Interviewer: What is the target?

Designer: A cyanobacterial nucleotidyltransferase domain-containing protein, possibly just one domain of it. The binder is a nanobody.

Interviewer: Here are the sequences, each numbered consecutively rather than by an antibody scheme.

Target: MKPMPADKMQAYIETARKRQQHLQEQLRQRQTQGIELAKVAARILRETFGVSRVVLFGSILDAAAFHENSDLDIAVWDLPPADYIEAVARLLELSEFSIDLVPAELASPHVQAAIEQGMPL

Starting nanobody: QVQLVESGGGLVQAGGSLRLSCAASGNISNFIGTGWYRQTPGSQRELVATISRDGGTLAGNTNYVDSVKGRFTISGDNAKNTVYLQMSSLKPEDTAVYYCNLLTYDTRTGRLRIYWGQGTQVTVSS

Predicted starting complex, target first:
């Protein structure tokens, strides 16, 4: 197989570096947008649904694990089960982010561990 | 996964009645509750009625938006995996696309999952 010319290889490498830098900037902006959206969600959960505690957790907080299609994982305490449907529906209207709502009493052990490492809102 | 199919919509005169049905298929063993929402163009989906699970059946608490109390009734038929919305004394303001939903939870994680039907149009003429 013929090797790629060195000058063409260098151009490919430079293009890849620029694309990677741009992608990282976009991911950082999306991560910031997700955290700010989660704060809006927390206010709605407290004010409209009487939730006592809200924690953002999961990949949104880990730059190495976060990617463009990452969900917002939000844990809640004291959300009445009668309000689950309305709360989920209301949060899905906020943006294009996928929001996964987790009542803390339903969380599995490994999800509870992730919540403990989360960001209180 | 879960699929929901609404039926029973249509055109009706003010003061009339309709019965909407929502049939669920797929794995619903972990359902928490179900409900009806409605939406007009340019507006957010509005809660109409919900009914929660009580034991293995749709016999738990009901909740209605104030504007439909006394006129609409939500009920379930567990044998058919179907939830109904009986609508009476219909008003032009009830004109909307009606969606049913089903709330479940993922036993592996505890995450809530909501499924929606495709919607059925209800048009109430004056």
């Amino acid at each position: 197989m013929k090797p790629m010319p060195a000058d063409k290889m260098q151009a490919y490498i430079e293009t890849a570096r620029k694309r990677q830098q741009h992608l990282q900037e976009q991911l950082r902006q999306r991560q910031t947008q997700g955290i700010e959206l989660a704060k809006v969600a927390a206010r709605i959960l407290r004010e409209t649904f009487g939730v006592s505690r809200v924690v953002l957790f999961g990949s949104i907080l880990d730059a190495a694990a976060f990617h463009e299609n990452s969900d917002l994982d939000i844990a809640v305490w004291d959300l009445p089960p009668a309000d689950y449907i309305e709360a989920v529906a209301r949060l899905l209207e906020l943006s294009e982010f996928s929001i996964d709502l987790v009542p803390a009493e339903l969380a599995s052990p490994h999800v509870q561990a992730a919540i403990e490492q989360g960001m209180p809102l | 996964q879960v699929q929901l199919v609404e039926s029973g919509g249509g055109l009706v005169q003010a003061g009339g009645s309709l019965r909407l049905s929502c049939a669920a298929s797929g794995n619903i063993s972990n359902f928490i509750g179900t409900g009806w929402y409605r939406q007009t163009p340019g507006s957010q989906r509005e809660l109409v009625a919900t009914i929660s699970r009580d034991g293995g059946t749709l016999a738990g608490n009901t909740n209605y938006v104030d504007s439909v109390k006394g006129r609409f009734t939500i009920s379930g038929d567990n044998a058919k995996n179907t939830v109904y919305l009986q609508m009476s004394s219909l008003k032009p303001e009830d004109t909307a696309v009606y969606y049913c939903n089903l709330l479940t939870y993922d036993t592996r994680t505890g995450r809530l999952r909501i499924y929606w039907g495709q919607g059925t149009q209800v048009t109430v003429s004056s």

Where is the site?

Designer: It spans a target helix bearing Tyr84, Ile85, Val88 and Ala89, a strand running from Asp100 to Pro103, and the stretch just beyond. Every structure and binding effect here is computed, not measured.

Interviewer: Call the best design so far the template. Does the nanobody mutation L112F bring any binding benefit?

Designer: None; it's a large predicted liability. Leu112 in CDR3 rests against target Tyr84, Val88 and Pro103, and forms a backbone hydrogen bond with target Leu101. With phenylalanine, no reliable binding arrangement emerges, perhaps because the ring suits that space poorly.

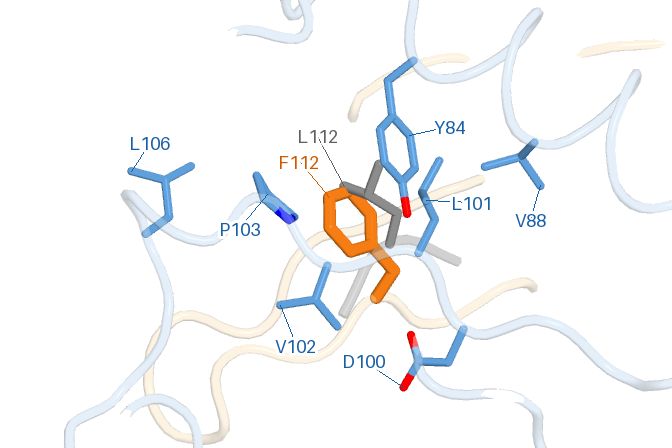
L112F near target Tyr84, Val88 and Pro103, with the old side chain gray, the new one orange and target residues blue. Only one of the repeated predictions is pictured each time, with dashes for its possible hydrogen bonds; the discussion ignores those that don't recur across predictions.

Interviewer: Does S52L undermine what the template does well?

Designer: No, it builds on it, with a large predicted gain. Ser52 in CDR2 has no lasting contact, whereas leucine reaches target Ala82, probably extending the hydrophobic interface. This candidate becomes the template.

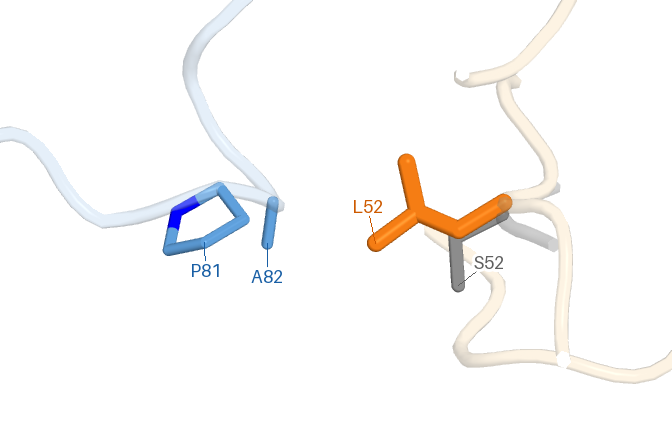
S52L beside target Pro81 and Ala82.

Interviewer: Is T50V likely to gain or lose affinity?

Designer: Likely to lose it. Both side chains at this CDR2 position touch target Ile85, but the nanobody's Leu47 loses contact with target Glu86. Threonine's hydroxyl may matter, though no hydrogen bond to the target explains why.

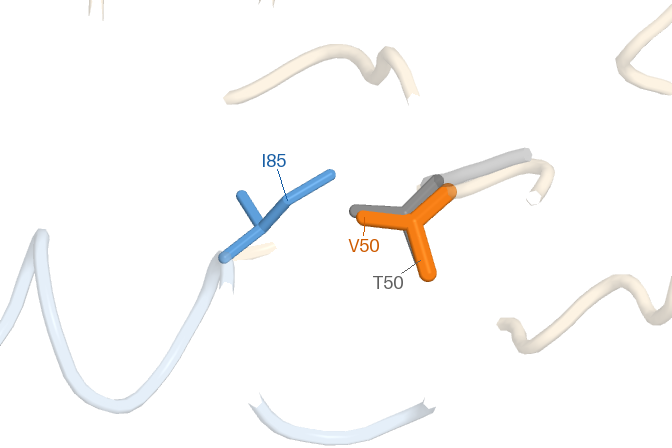
T50V beside target Ile85.

Interviewer: Is L103W predicted to bind more strongly?

Designer: No, it appears much weaker. Leu103 in CDR3 nestles against target Tyr84, Ile85 and Val88. Tryptophan leaves the placement uncertain, and may be too large there.

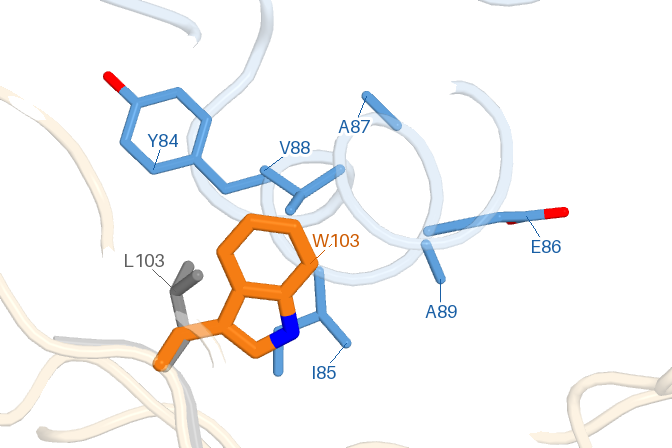
L103W overlaid on the template's pose, near target Tyr84, Ile85 and Val88.

Interviewer: Does G33P/G110K bind less well than the template?

Designer: Yes, far less well in the prediction, with no dependable docking. Gly33 in CDR1 only grazes target Ile85, and Gly110 in CDR3 skims the target's strand, Leu106 and Ala107. Proline could restrict the loop, or lysine bring an unwelcome charge; their effects can't be separated.

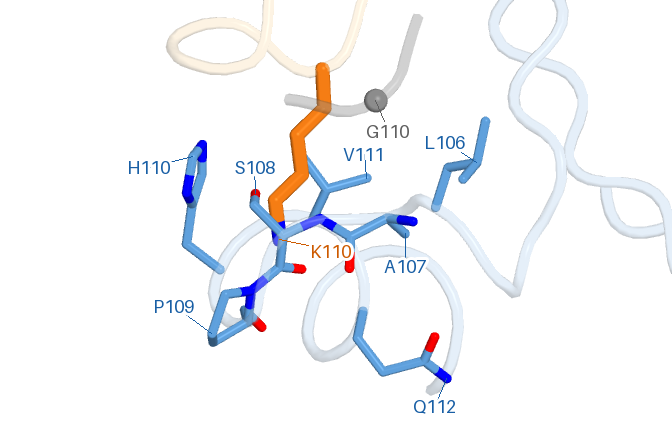
G110K overlaid on the template's pose, near target Leu106, Ala107 and Ser108.

Interviewer: Any benefit from L103H?

Designer: No predicted benefit, and no harm. Histidine keeps target Ile85 but gives up Tyr84 and Val88, and the nanobody's Trp116 leaves target Ala89. Possibly in compensation, its Leu47 reaches target Ala89, its Leu52 meets target Ile85, and its Asn63 hydrogen-bonds to target Glu86. The template keeps leucine.

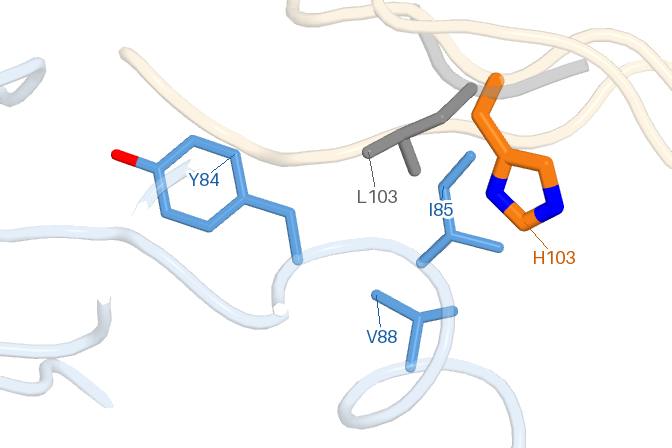
L103H beside target Tyr84, Ile85 and Val88.

Interviewer: Does I32E/R111M undermine the template's strengths?

Designer: Yes, predicted binding falls. Glutamate in CDR1 loses isoleucine's contact with target Tyr84. Methionine in CDR3 still lies against target Asp100 and Val102 but, being uncharged, cannot keep arginine's salt bridges to Asp73 and Asp100. Either loss could matter, despite a new contact between the nanobody's Gln44 and target Glu93.

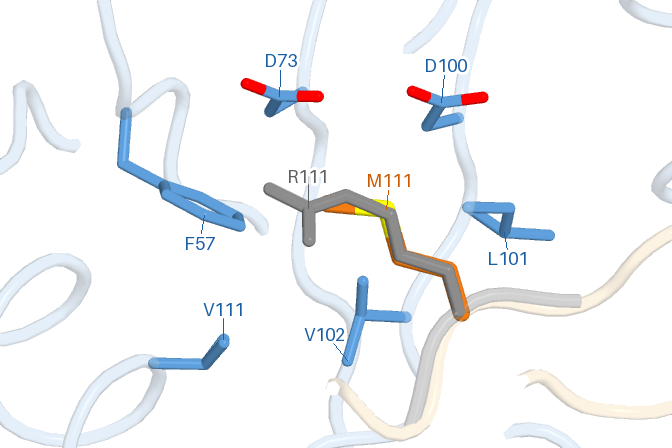
R111M near target Asp73, Asp100 and Val102.

Interviewer: Would I32L/L103A gain or lose affinity?

Designer: It's likely to lose a great deal. Leu32 preserves the contact with target Tyr84, but Ala103 reaches only Ile85, dropping Tyr84 and Val88. The nanobody's Thr50 and Leu47 also lose contacts, while its Leu52 and Ile114 gain some. Alanine may leave a gap, though the pairing prevents firm blame.

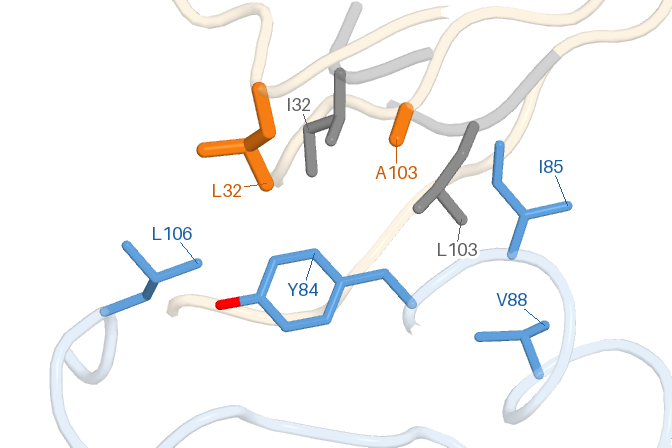
I32L/L103A near target Tyr84, Ile85 and Val88.

Interviewer: Is L103F expected to bind more strongly?

Designer: No, much more weakly. Leucine's fit against the target helix gives way to an uncertain pose. Since histidine is tolerated while phenylalanine and tryptophan aren't, larger rings probably lack room.

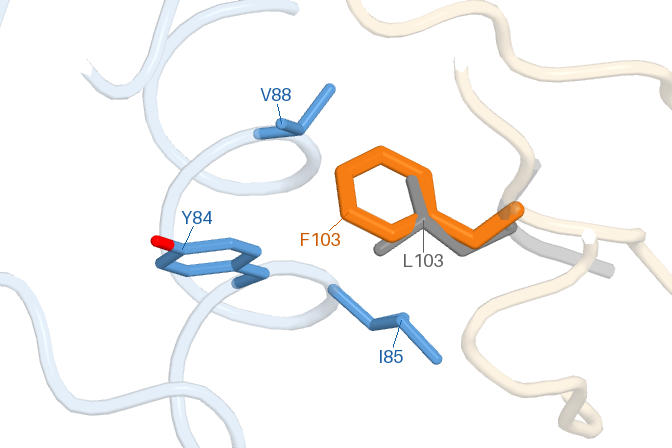
L103F beside target Tyr84, Ile85 and Val88.

Interviewer: Does R111K/L112I bind less well?

Designer: Yes, much less well as modelled, and it has no trustworthy placement. Lysine keeps the charge but may not span target Asp73 and Asp100 as arginine does. Isoleucine branches nearer the backbone, which might disturb the fit beside target Leu101. Either could be responsible.

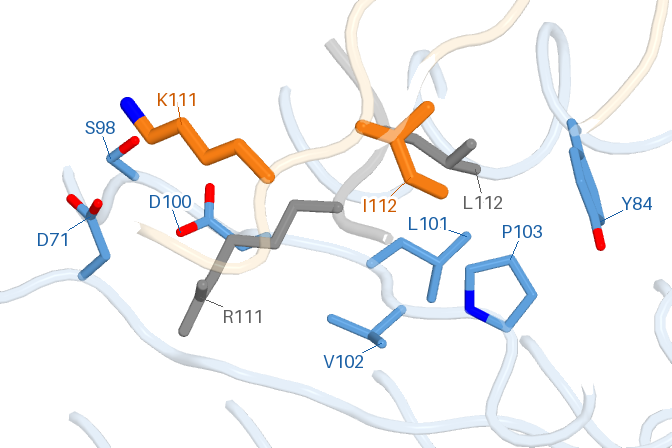
R111K/L112I near target Tyr84, Asp100, Leu101 and Pro103.

Interviewer: Is there any benefit from Y105I/R113Q?

Designer: Yes, a predicted benefit, so both CDR3 mutations enter the template. Tyr105 has no stable contact by this stage, while isoleucine meets hydrophobic target Leu106. Glutamine gives up Arg113's salt bridge to target Asp100, and the nanobody's Gln44 picks up target Glu93. The new packing may outweigh the lost bridge, but neither mutation is tested alone.

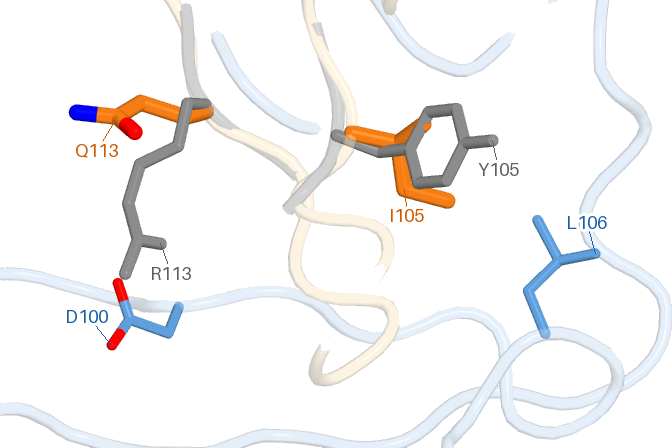
Y105I/R113Q near target Asp100 and Leu106.

Interviewer: Does G33P/L52Y undermine what the template does well?

Designer: Yes, severely, by prediction, and the pose becomes unreliable. Tyrosine replaces the leucine touching target Ala82, and proline again replaces the glycine near target Ile85. Proline is a recurring suspect, so tyrosine's own effect is unclear.

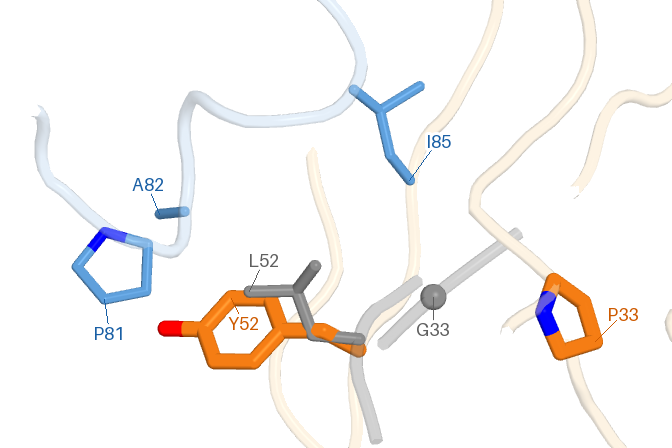
G33P/L52Y overlaid on the template's pose, near target Pro81, Ala82 and Ile85.

Interviewer: Is G33D/L112F likely to gain or lose affinity?

Designer: Likely to lose heavily, with no convincing complex. Aspartate would put a charge near hydrophobic target Ile85. But replacing Leu112, beside target Tyr84 and Val88, with phenylalanine is already costly alone, so we learn little about aspartate.

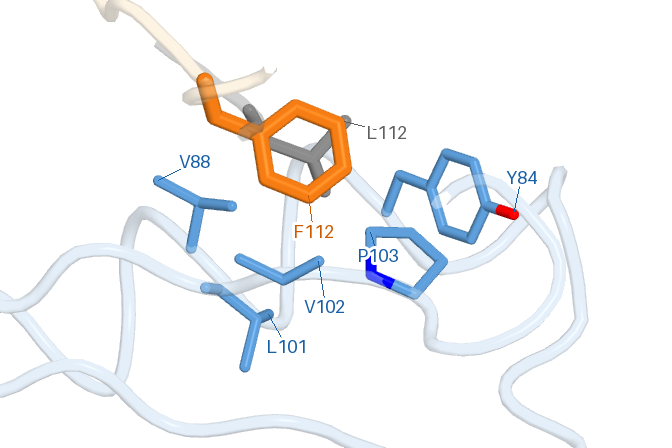
L112F overlaid on the template's pose, near target Tyr84, Val88 and Pro103.

Interviewer: Is T50M/L112F predicted to bind more strongly?

Designer: No, it appears far weaker. Met50 still touches target Ile85, and Phe112 keeps leucine's contacts, including the backbone bond, while adding packing on target Leu101. The contacts don't explain this loss.

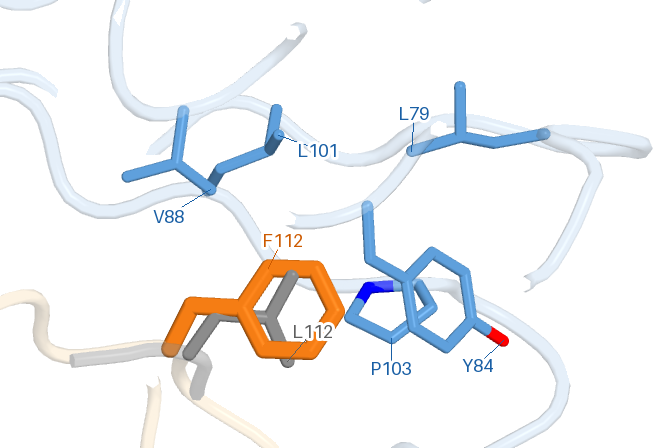
L112F among target Tyr84, Val88, Leu101 and Pro103.

Interviewer: Does G110F/L112W bind less well than the template?

Designer: Yes, it's computed to bind far less well. Phe110 reaches target Ser108, and Trp112 retains leucine's packing but loses the backbone bond to target Leu101. Elsewhere, the nanobody's Ile32 leaves target Tyr84, its Leu52 shifts from target Ala82 to Pro81, and its Tyr37 hydrogen-bonds to target Glu86. The added bulk may displace the binder.

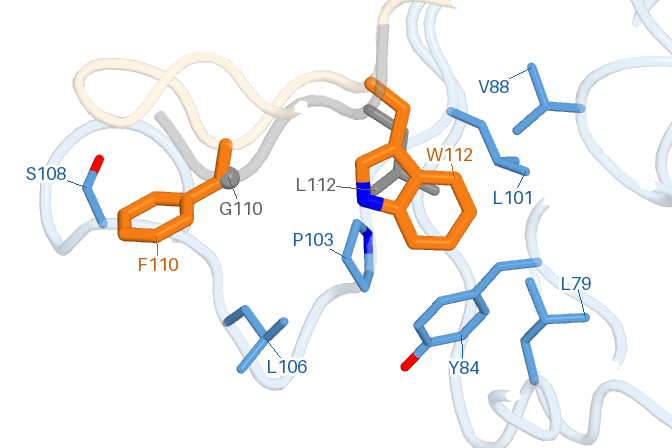
G110F/L112W near target Tyr84, Leu101, Pro103 and Ser108.

Interviewer: Any benefit from G110Y/I114L?

Designer: Yes, a predicted gain, and both are carried forward. Where glycine only brushes the surface, Tyr110 lies against target Leu106, Ala107 and Ser108. Leu114, also in CDR3, keeps target Val88 and adds Ala89. The nanobody's Arg111 gains a salt bridge to target Asp71, although its Ile105 loses target Leu106 and its Leu103 loses target Val88. Broader coverage probably helps, but the credit can't be divided.

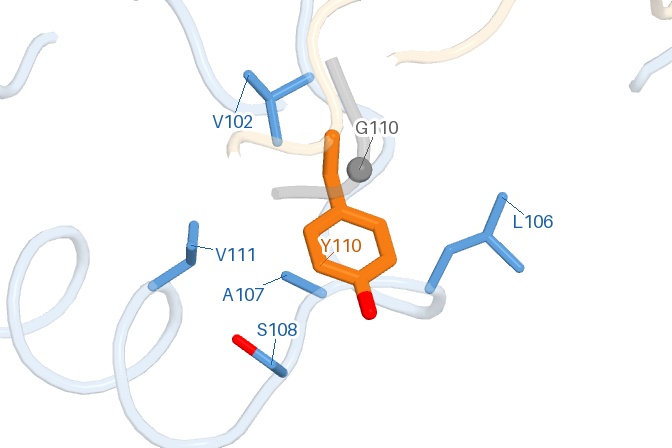
G110Y near target Leu106, Ala107 and Ser108.

Interviewer: Does L103K/L112V undermine the template?

Designer: Yes, with a large predicted loss and no credible docking. Lysine brings charge to where leucine meets target Tyr84 and Ile85. Valine may be too short to fill Leu112's place among target Tyr84, Val88, Leu101 and Pro103. Either could cause it.

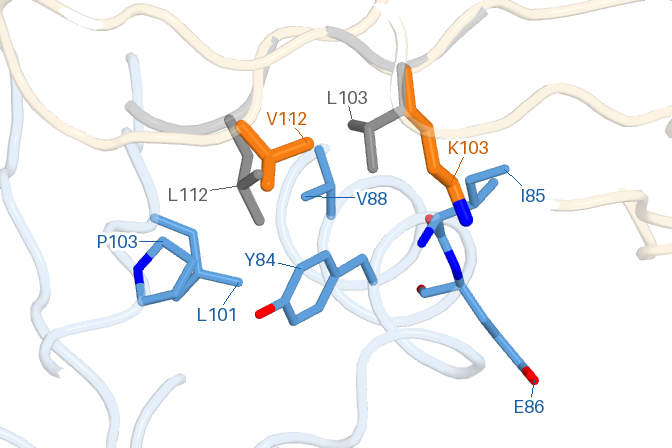
L103K/L112V overlaid on the template's pose, near target Tyr84, Ile85, Val88 and Pro103.

Interviewer: Which design is best overall?

Designer: The one carrying S52L/Y105I/G110Y/R113Q/I114L. It's predicted to bind far better than the starting nanobody, with a confidently modelled interface.

Final nanobody: QVQLVESGGGLVQAGGSLRLSCAASGNISNFIGTGWYRQTPGSQRELVATILRDGGTLAGNTNYVDSVKGRFTISGDNAKNTVYLQMSSLKPEDTAVYYCNLLTIDTRTYRLQLYWGQGTQVTVSS

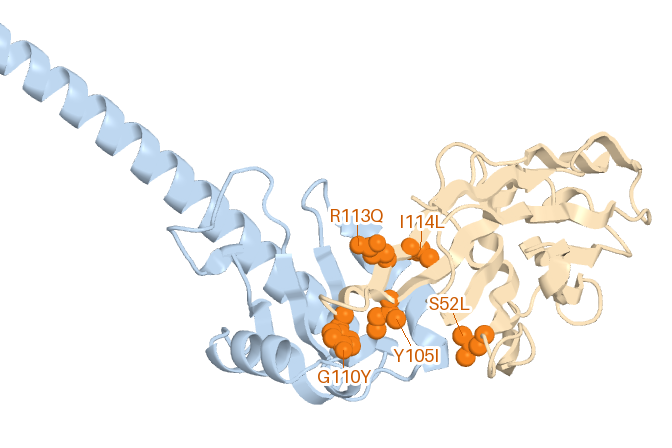
The final complex, with the target pale blue, the binder pale orange and side chains that differ from the start as orange spheres.

Interviewer: So what does this target want from a binder?

Designer: The predictions favor well-fitted, mostly hydrophobic side chains along its helix: the nanobody's Leu52 on target Ala82, Leu103 on Tyr84 and Ile85, and Leu114 on Val88 and Ala89, supported by the binder's Ile32, Tyr37, Leu47 and Thr50. At the strand, they favor the nanobody's Leu112, with its backbone bond to target Leu101, and its Arg111 facing target Asp71, Asp73 and Asp100. Just beyond, there's room for its Tyr110 over target Leu106 to Ser108.

They disfavor phenylalanine or tryptophan at binder position 103, valine at 50 and phenylalanine at 112. Every candidate replacing Gly33, Arg111 or Leu112 fares worse, though that evidence mostly comes from paired mutations. Overall, they favor keeping the central fit and adding contact at its edges.